# Nanobody mutations against an Actinomycetes heavy-metal-associated domain

The target is a heavy-metal-associated domain-containing protein from Actinomycetes.

Target sequence: MCASCETGSAQTASAASESRQFSVAGMSCQPCATKVDTAVRAVAGVTDVRVDLSAGRITVAGNADENQIRAAVTDAGYRITTP

Starting nanobody, numbered sequentially along the chain: EVQLVESGGGLVQPGGSLRLSCAASGFTFSDNDIIHWVRRAPGKGEELVARLILADGATYYADSVKGRFTISADISKNTAYLQMNSLRVEDTAVYYCARERLVFELNISYASEKHWGQGTLVTVSS

The two are predicted to dock like this:
């Protein structure tokens, strides 16, 4: 059993959709993935980020505004290709 | 054995200043690290106070502390800091330092499980 019992108790209902996936164009290397990871993490409301370089996708946990996530990715030099 | 030790807490009058330190042992702070300061006030849950992303120096501050608190790190001393100015009674809390490390494995970037310090008490009172 995972150690997630602590985090699921207060926010589990909204956490069923606790993460959102976005496709990101232009990420082709490890420094690119790290740059996107850190940029998105800086957005208010973001609790966690996972960047899958092979799939060109990011997974963002938290209650952050999608427009702010998109702005952060753009400021890092990349772009979200879905929505 | 990653360990974080907070220090610098204490009793201070409203309007005063304190600098908290978070000394790391068992590892060296690097570009891969994200440093957090979190506080727990009496009778309240945890509040993220500040976050520093070492890769690019990006910072985040809670609205309640913006303009008064500054997060920083000194890599040569393997220590992170929280400078707290213009302190208010509402800032009274136990302050914890935490660290995540960005990991890149199998083409996936993600943050490690957080490592937390034991906390340092800050009391703001006349």
């Amino acid at each position: 059993m995972c150690a997630s019992c602590e985090t699921g108790s207060a926010q589990t209902a909204s956490a069923a959709s606790e993460s959102r996936q976005f496709s990101v164009a232009g990420m082709s290397c490890q420094p690119c993935a790290t740059k996107v990871d850190t940029a998105v993490r800086a957005v208010a409301g973001v609790t966690d980020v996972r960047v899958d370089l092979s799939a060109g996708r990011i997974t963002v946990a938290g209650n952050a505004d999608e427009n702010q996530i998109r702005a952060a990715v753009t400021d890092a030099g990349y772009r979200i290709t879905t929505p | 054995e990653v360990q974080l030790v907070e220090s610098g807490g204490g009793l201070v009058q409203p309007g005063g200043s304190l600098r908290l330190s978070c000394a790391a042992s068992g590892f060296t702070f690097s570009d891969n690290d994200i440093i957090h300061w979190v506080r727990r006030a009496p009778g309240k849950g945890e509040e993220l106070v500040a976050r520093l992303i070492l890769a690019d120096g990006a910072t985040y501050y809670a609205d309640s502390v913006k303009g008064r608190f500054t997060i920083s790190a000194d890599i040569s001393k393997n220590t992170a800091y929280l400078q707290m100015n213009s302190l208010r009674v509402e800032d009274t809390a136990v302050y914890y330092c935490a660290r995540e490390r960005l990991v890149f494995e199998l083409n996936i970037s993600y943050a490690s499980e957080k490592h937390w310090g034991q906390g340092t008490l800050v009391t703001v009172s006349s």

Every structure and binding outcome here is a prediction from a modeled interface, not a measurement.

## R51Y

R51Y, in the binder's CDR2, is disfavored by the calculation, so the starting sequence remains the working design. The mutation trades a positive charge for an aromatic ring. Neither version can be placed reliably on the target, so contacts cannot explain the difference.

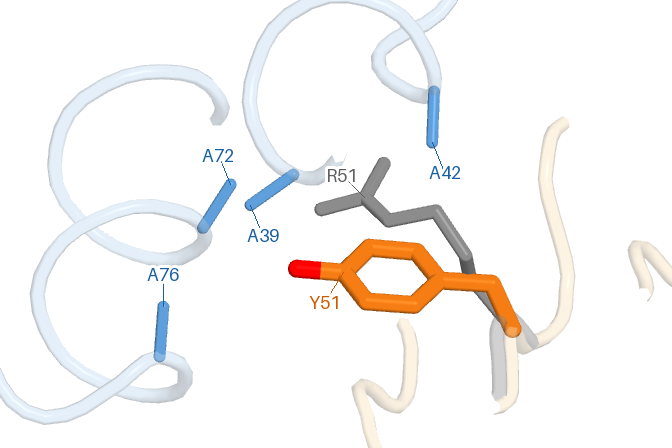
R51Y near target A39, A42, A72 and A76, with the old binder laid onto the new pose (old side chain gray, new one orange, target residues blue). Only one of the repeated predictions is pictured each time, with dashes for its possible hydrogen bonds; a bond that most other predictions lack is treated as absent in the text.

## L102N/S109F

The CDR3 double mutant L102N/S109F is less likely to bind, by the model, and is set aside. It makes position 102 polar and position 109 large and aromatic. The binding mode is still uncertain, and the effects of the two mutations cannot be separated.

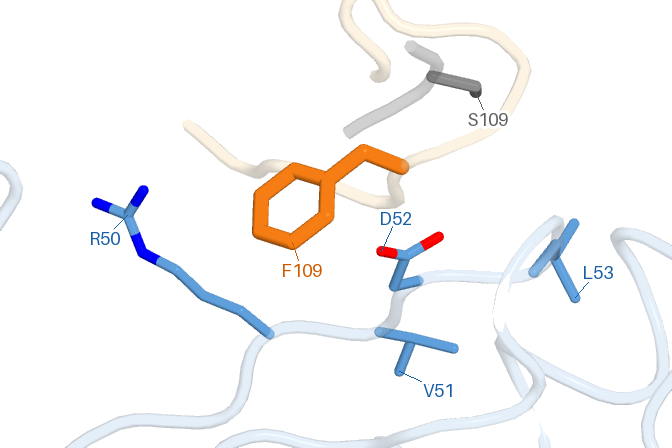
S109F near target R50, V51, D52 and L53, with the old binder laid onto the new pose.

## S109L

The calculation favors S109L, and this mutant becomes the working design. The binder now takes a well-defined position. L109 lies against A33, T34 and D37 on a target helix, while its backbone hydrogen-bonds to that of target V51 on a strand. Leucine probably supplies nonpolar bulk that serine lacks, holding CDR3 where the two backbones can pair.

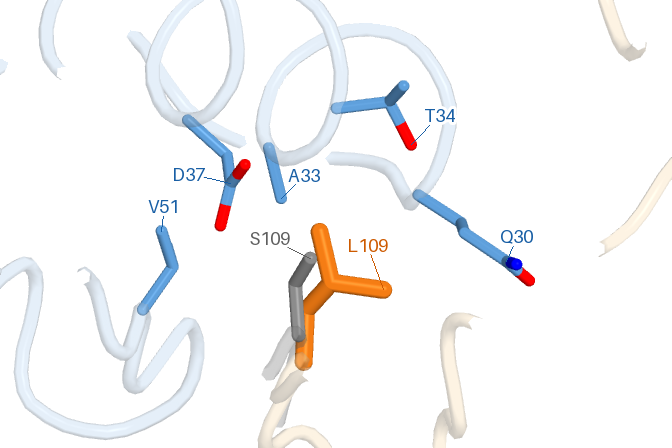
S109L among target Q30, A33, T34, D37 and V51.

## I108L/A111L

I108L/A111L, in CDR3, is strongly disfavored by the calculation and is dropped. In the working design, I108 rests against target R50 and D52, and A111 grazes target R41 and D48. The mutant has no reliable placement. Losing a beta-branched residue suited to an extended backbone could be responsible, as could crowding at 111.

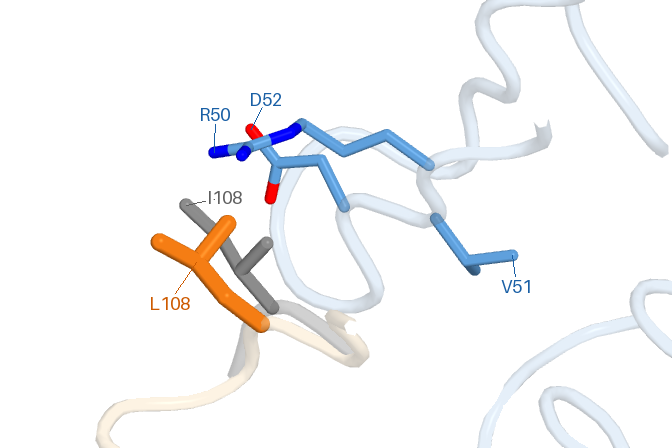
I108L beside target R50, V51 and D52.

## R51W/L109Y

With R51W/L109Y, the model finds binding much less likely, and the working design stands. Binder R51 only brushes target R41 and A42, whereas L109 is seated against the helix. With large rings at both positions, the complex becomes uncertain. Tyrosine may be too bulky for the leucine's site, but the tryptophan could also contribute.

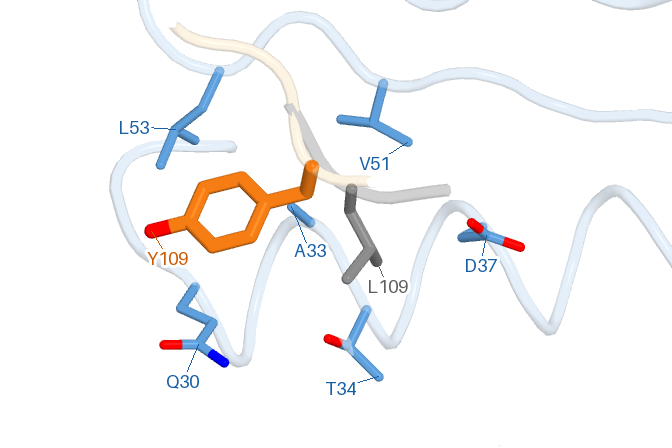
L109Y among target Q30, A33, T34, D37, V51 and L53.

## R51L/L109Q

R51L/L109Q is heavily disfavored by the calculation, so the binder keeps R51 and L109. Again no dependable pose remains. Glutamine is near leucine in size, but its polar amide may be a poor partner for target A33 and the methyl group of T34. The simultaneous loss of charge at binder position 51 leaves that reading tentative.

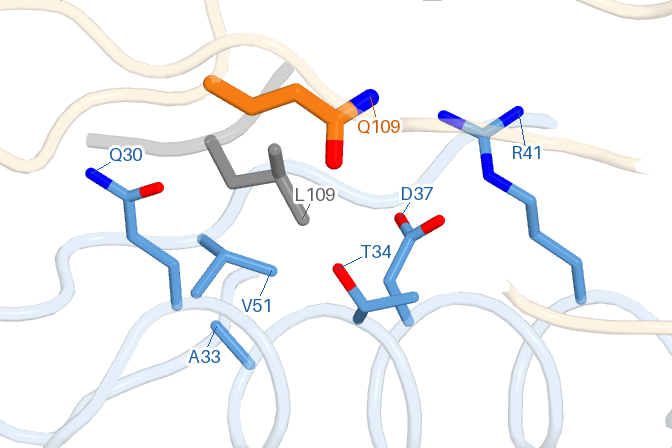
L109Q among target Q30, A33, T34, D37, R41 and V51.

## Y110I

By the model, the CDR3 mutant Y110I is far less likely to bind, and it is not kept. Y110 makes only glancing contact with target V49 and R50, yet isoleucine leaves the binder without a settled position. Such light contacts do not explain so large a loss. The tyrosine may help shape the loop.

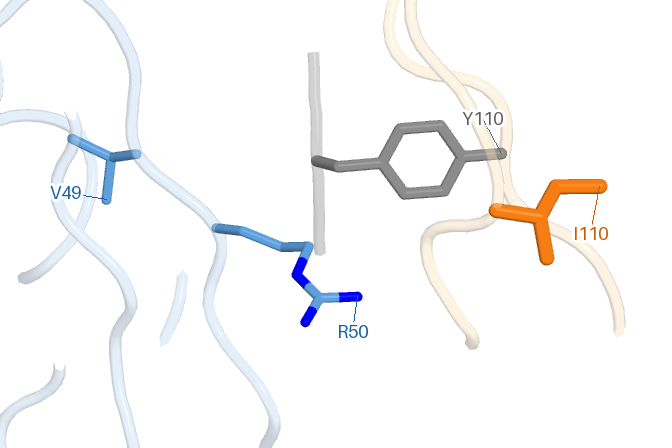
Y110I near target V49 and R50, with the mutant laid onto the earlier pose.

## R51E/Y110E

The calculation strongly disfavors R51E/Y110E, and neither mutation is carried forward. Two residues at the margin of the interface become acidic, and the pose is no longer trustworthy. Nearby target R41 and R50 might seem to invite glutamates, but no benefit appears. Losing Y110 could be enough to cause the drop, so the effect of R51E is unknown.

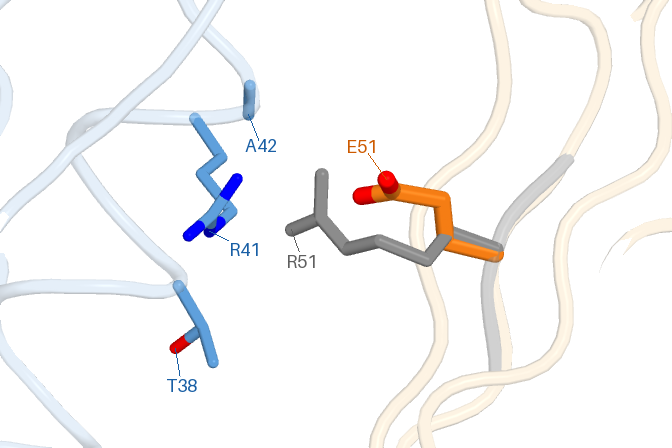
R51E near target T38, R41 and A42, with the mutant laid onto the earlier pose.

## Y110W

Y110W makes binding much less likely in the model, so tyrosine stays. Tryptophan retains an aromatic side chain at the position that skims target V49 and R50, but the mutant cannot be placed with confidence. Aromatic character alone seems insufficient, and tyrosine's particular size or hydroxyl may matter.

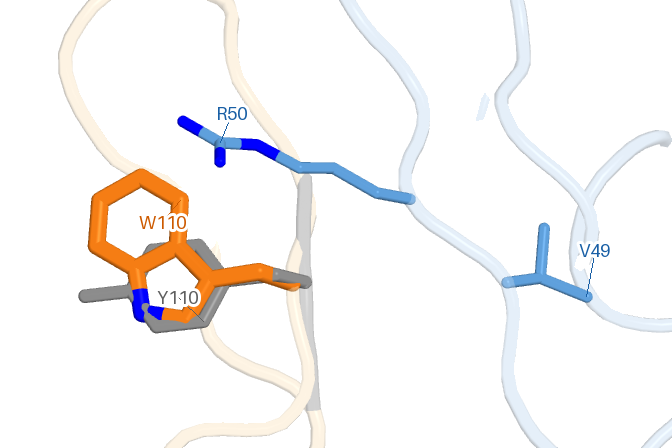
Y110W beside target V49 and R50.

## A55Y

A55Y, in CDR2, is favored by the calculation and joins S109L in the working design. Alanine has no consistent contact with the target, while tyrosine reaches T34, K35 and T38 on the target helix. The ring probably helps by covering threonine methyl groups and the aliphatic part of the lysine, extending the surface already engaged by binder L109.

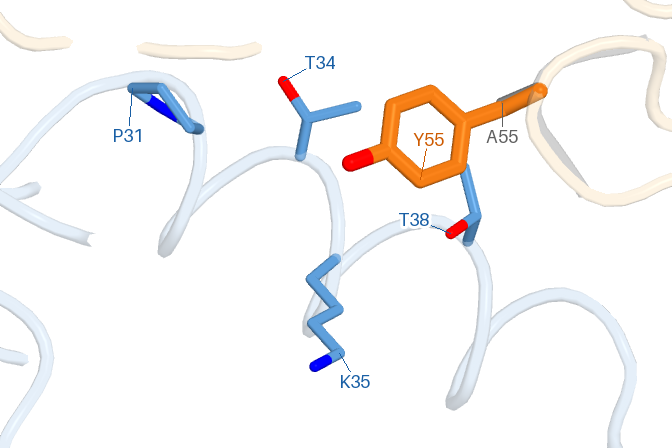
A55Y near target P31, T34, K35 and T38, with the old binder laid onto the new pose.

## I53W

The CDR2 mutant I53W is far less likely to bind, according to the model, and is discarded. Binder I53 fits against target T38, R41 and A42, farther along the same helix. With tryptophan there is no well-defined complex, which suggests that its broad, rigid ring cannot occupy the isoleucine's space.

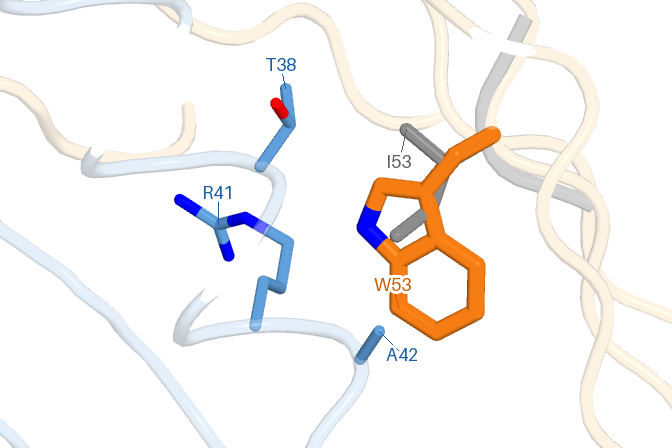
I53W near target T38, R41 and A42, with the mutant laid onto the earlier pose.

## L106G

L106G, in CDR3, leaves the modeled likelihood of binding about the same, and the working design retains leucine. L106 has no persistent target contact, and glycine just grazes target Q30. Elsewhere, binder F104 gains packing against target A33, while binder N107 loses its hydrogen bond to target S54. A more flexible loop may be exchanging one small interaction for another.

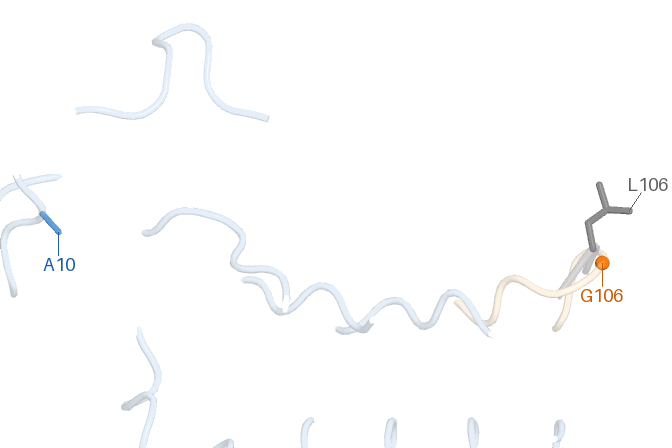
L106G with target A10.

## A58L/E100R

The calculation favors A58L/E100R, and both mutations enter the working design. In CDR2, A58 lightly touches target A42, and leucine adds equally light contact with T38. In CDR3, E100 only brushes target R41, whereas arginine forms a salt bridge with target D48 despite lying near the positive R41. The bridge is a plausible source of the gain, though this mutant alone cannot assign the credit.

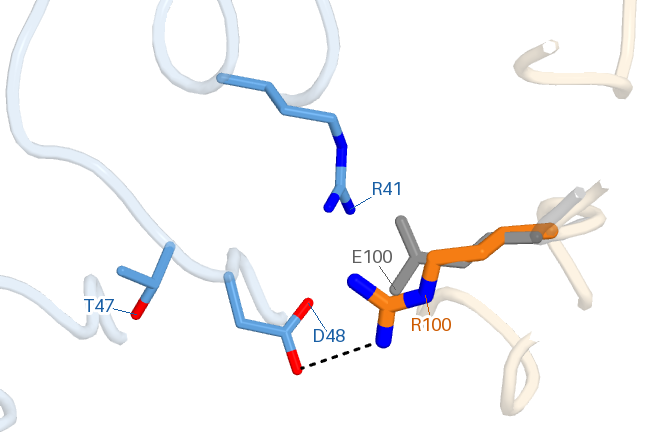
E100R beside target R41, T47 and D48.

## R100E

R100E, which restores glutamate while keeping L58, is disfavored by the calculation, so R100 stays. The glutamate now bridges to target R41 but sits close to the negative D48, mirroring arginine's arrangement. Binder L109 gains packing against target V51, and binder Y55 loses it with target K35. This comparison isolates position 100 and suggests that pairing with D48 suits the wider interface better than pairing with R41.

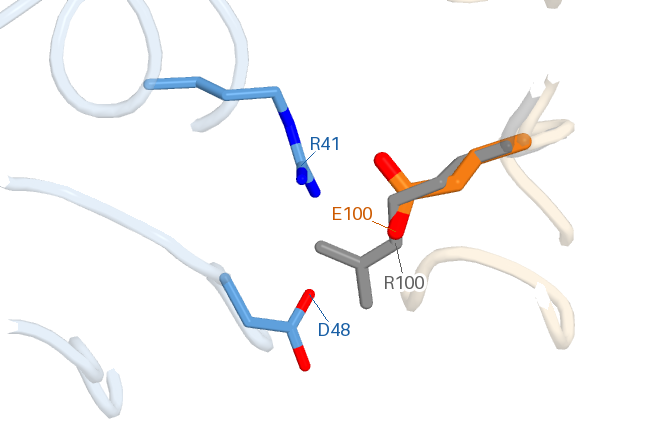
R100E near target R41 and D48, with the old binder laid onto the new pose.

## I53L

With I53L, the binder is much less likely to bind, by the model, and isoleucine is retained. In the working design I53 contacts target T38 and R41, but leucine keeps only T38. Binder L58 settles against target T38, while binder Y55 loses its packing against target K35 and T38. Moving the side-chain branch appears to change how CDR2 sits on the helix. Together with I53W, this points to a need for a particular shape as well as hydrophobicity.

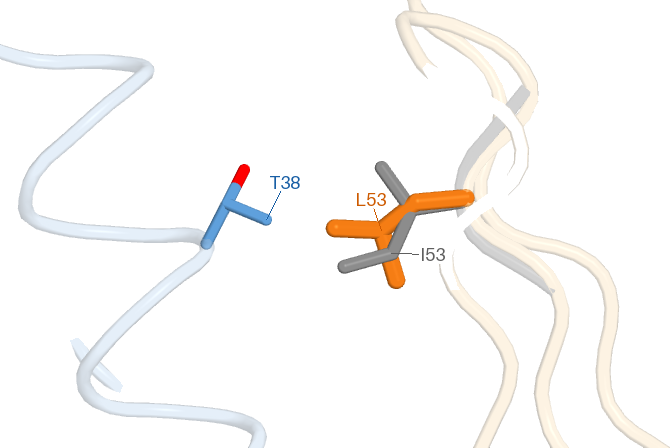
I53L near target T38, with the old binder laid onto the new pose.

## D56N

D56N, in CDR2, is strongly favored by the calculation and is adopted. Aspartate hydrogen-bonds to target T38, and asparagine bonds to the backbone of that residue. The amide is similar in size but can donate a hydrogen bond to a backbone carbonyl, and it costs less to remove from water than a carboxylate. Either property could underlie the gain.

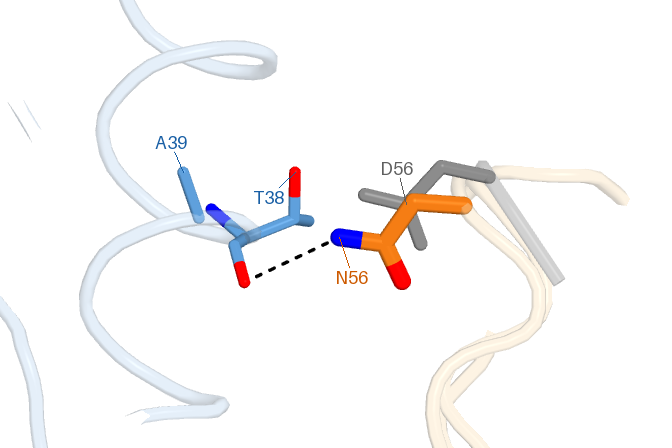
D56N beside target T38 and A39.

## A55Y/D56N/A58L/E100R/S109L

The best design overall carries A55Y/D56N/A58L/E100R/S109L. By the model, it is far more likely to bind than the starting nanobody, and its interface is predicted with confidence.

Final sequence: EVQLVESGGGLVQPGGSLRLSCAASGFTFSDNDIIHWVRRAPGKGEELVARLILYNGLTYYADSVKGRFTISADISKNTAYLQMNSLRVEDTAVYYCARRRLVFELNILYASEKHWGQGTLVTVSS

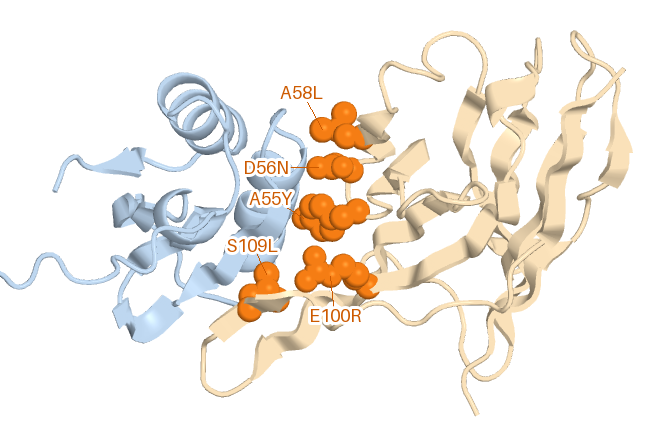
The whole final complex, with the target pale blue, the binder pale orange and the side chains that differ from the start as orange spheres.

## What the target wants from a binder

The predictions favor a binder that engages both the target helix spanning Q30 to A42 and the neighboring strand. In CDR3, they favor leucine at 109 against target A33, T34 and D37, with backbone hydrogen bonds from binder L109 to target V51 and binder N107 to target L53. Binder I108 covers target R50 and D52, and arginine at 100 pairs with target D48. Binder F104 meets target Q30 and L53, and CDR1 residue I34 meets target R41, though neither is tested by mutation.

In CDR2, the calculation prefers isoleucine at 53 against target T38, R41 and A42, tyrosine at 55 over target T34, K35 and T38, and a neutral amide at 56 for the backbone of T38. Binder L58 rests on target A42, but its own contribution is unresolved.

The predictions argue against leucine or tryptophan at binder position 53, acidic residues at 56 and 100, and replacing Y110, however slight its contacts look. Aromatic or polar replacements at 109, and leucines at 108 and 111, are disfavored in paired mutations and are not tested alone. Position 106 tolerates glycine, whereas every mutant that replaces binder R51 is predicted to be less likely to bind.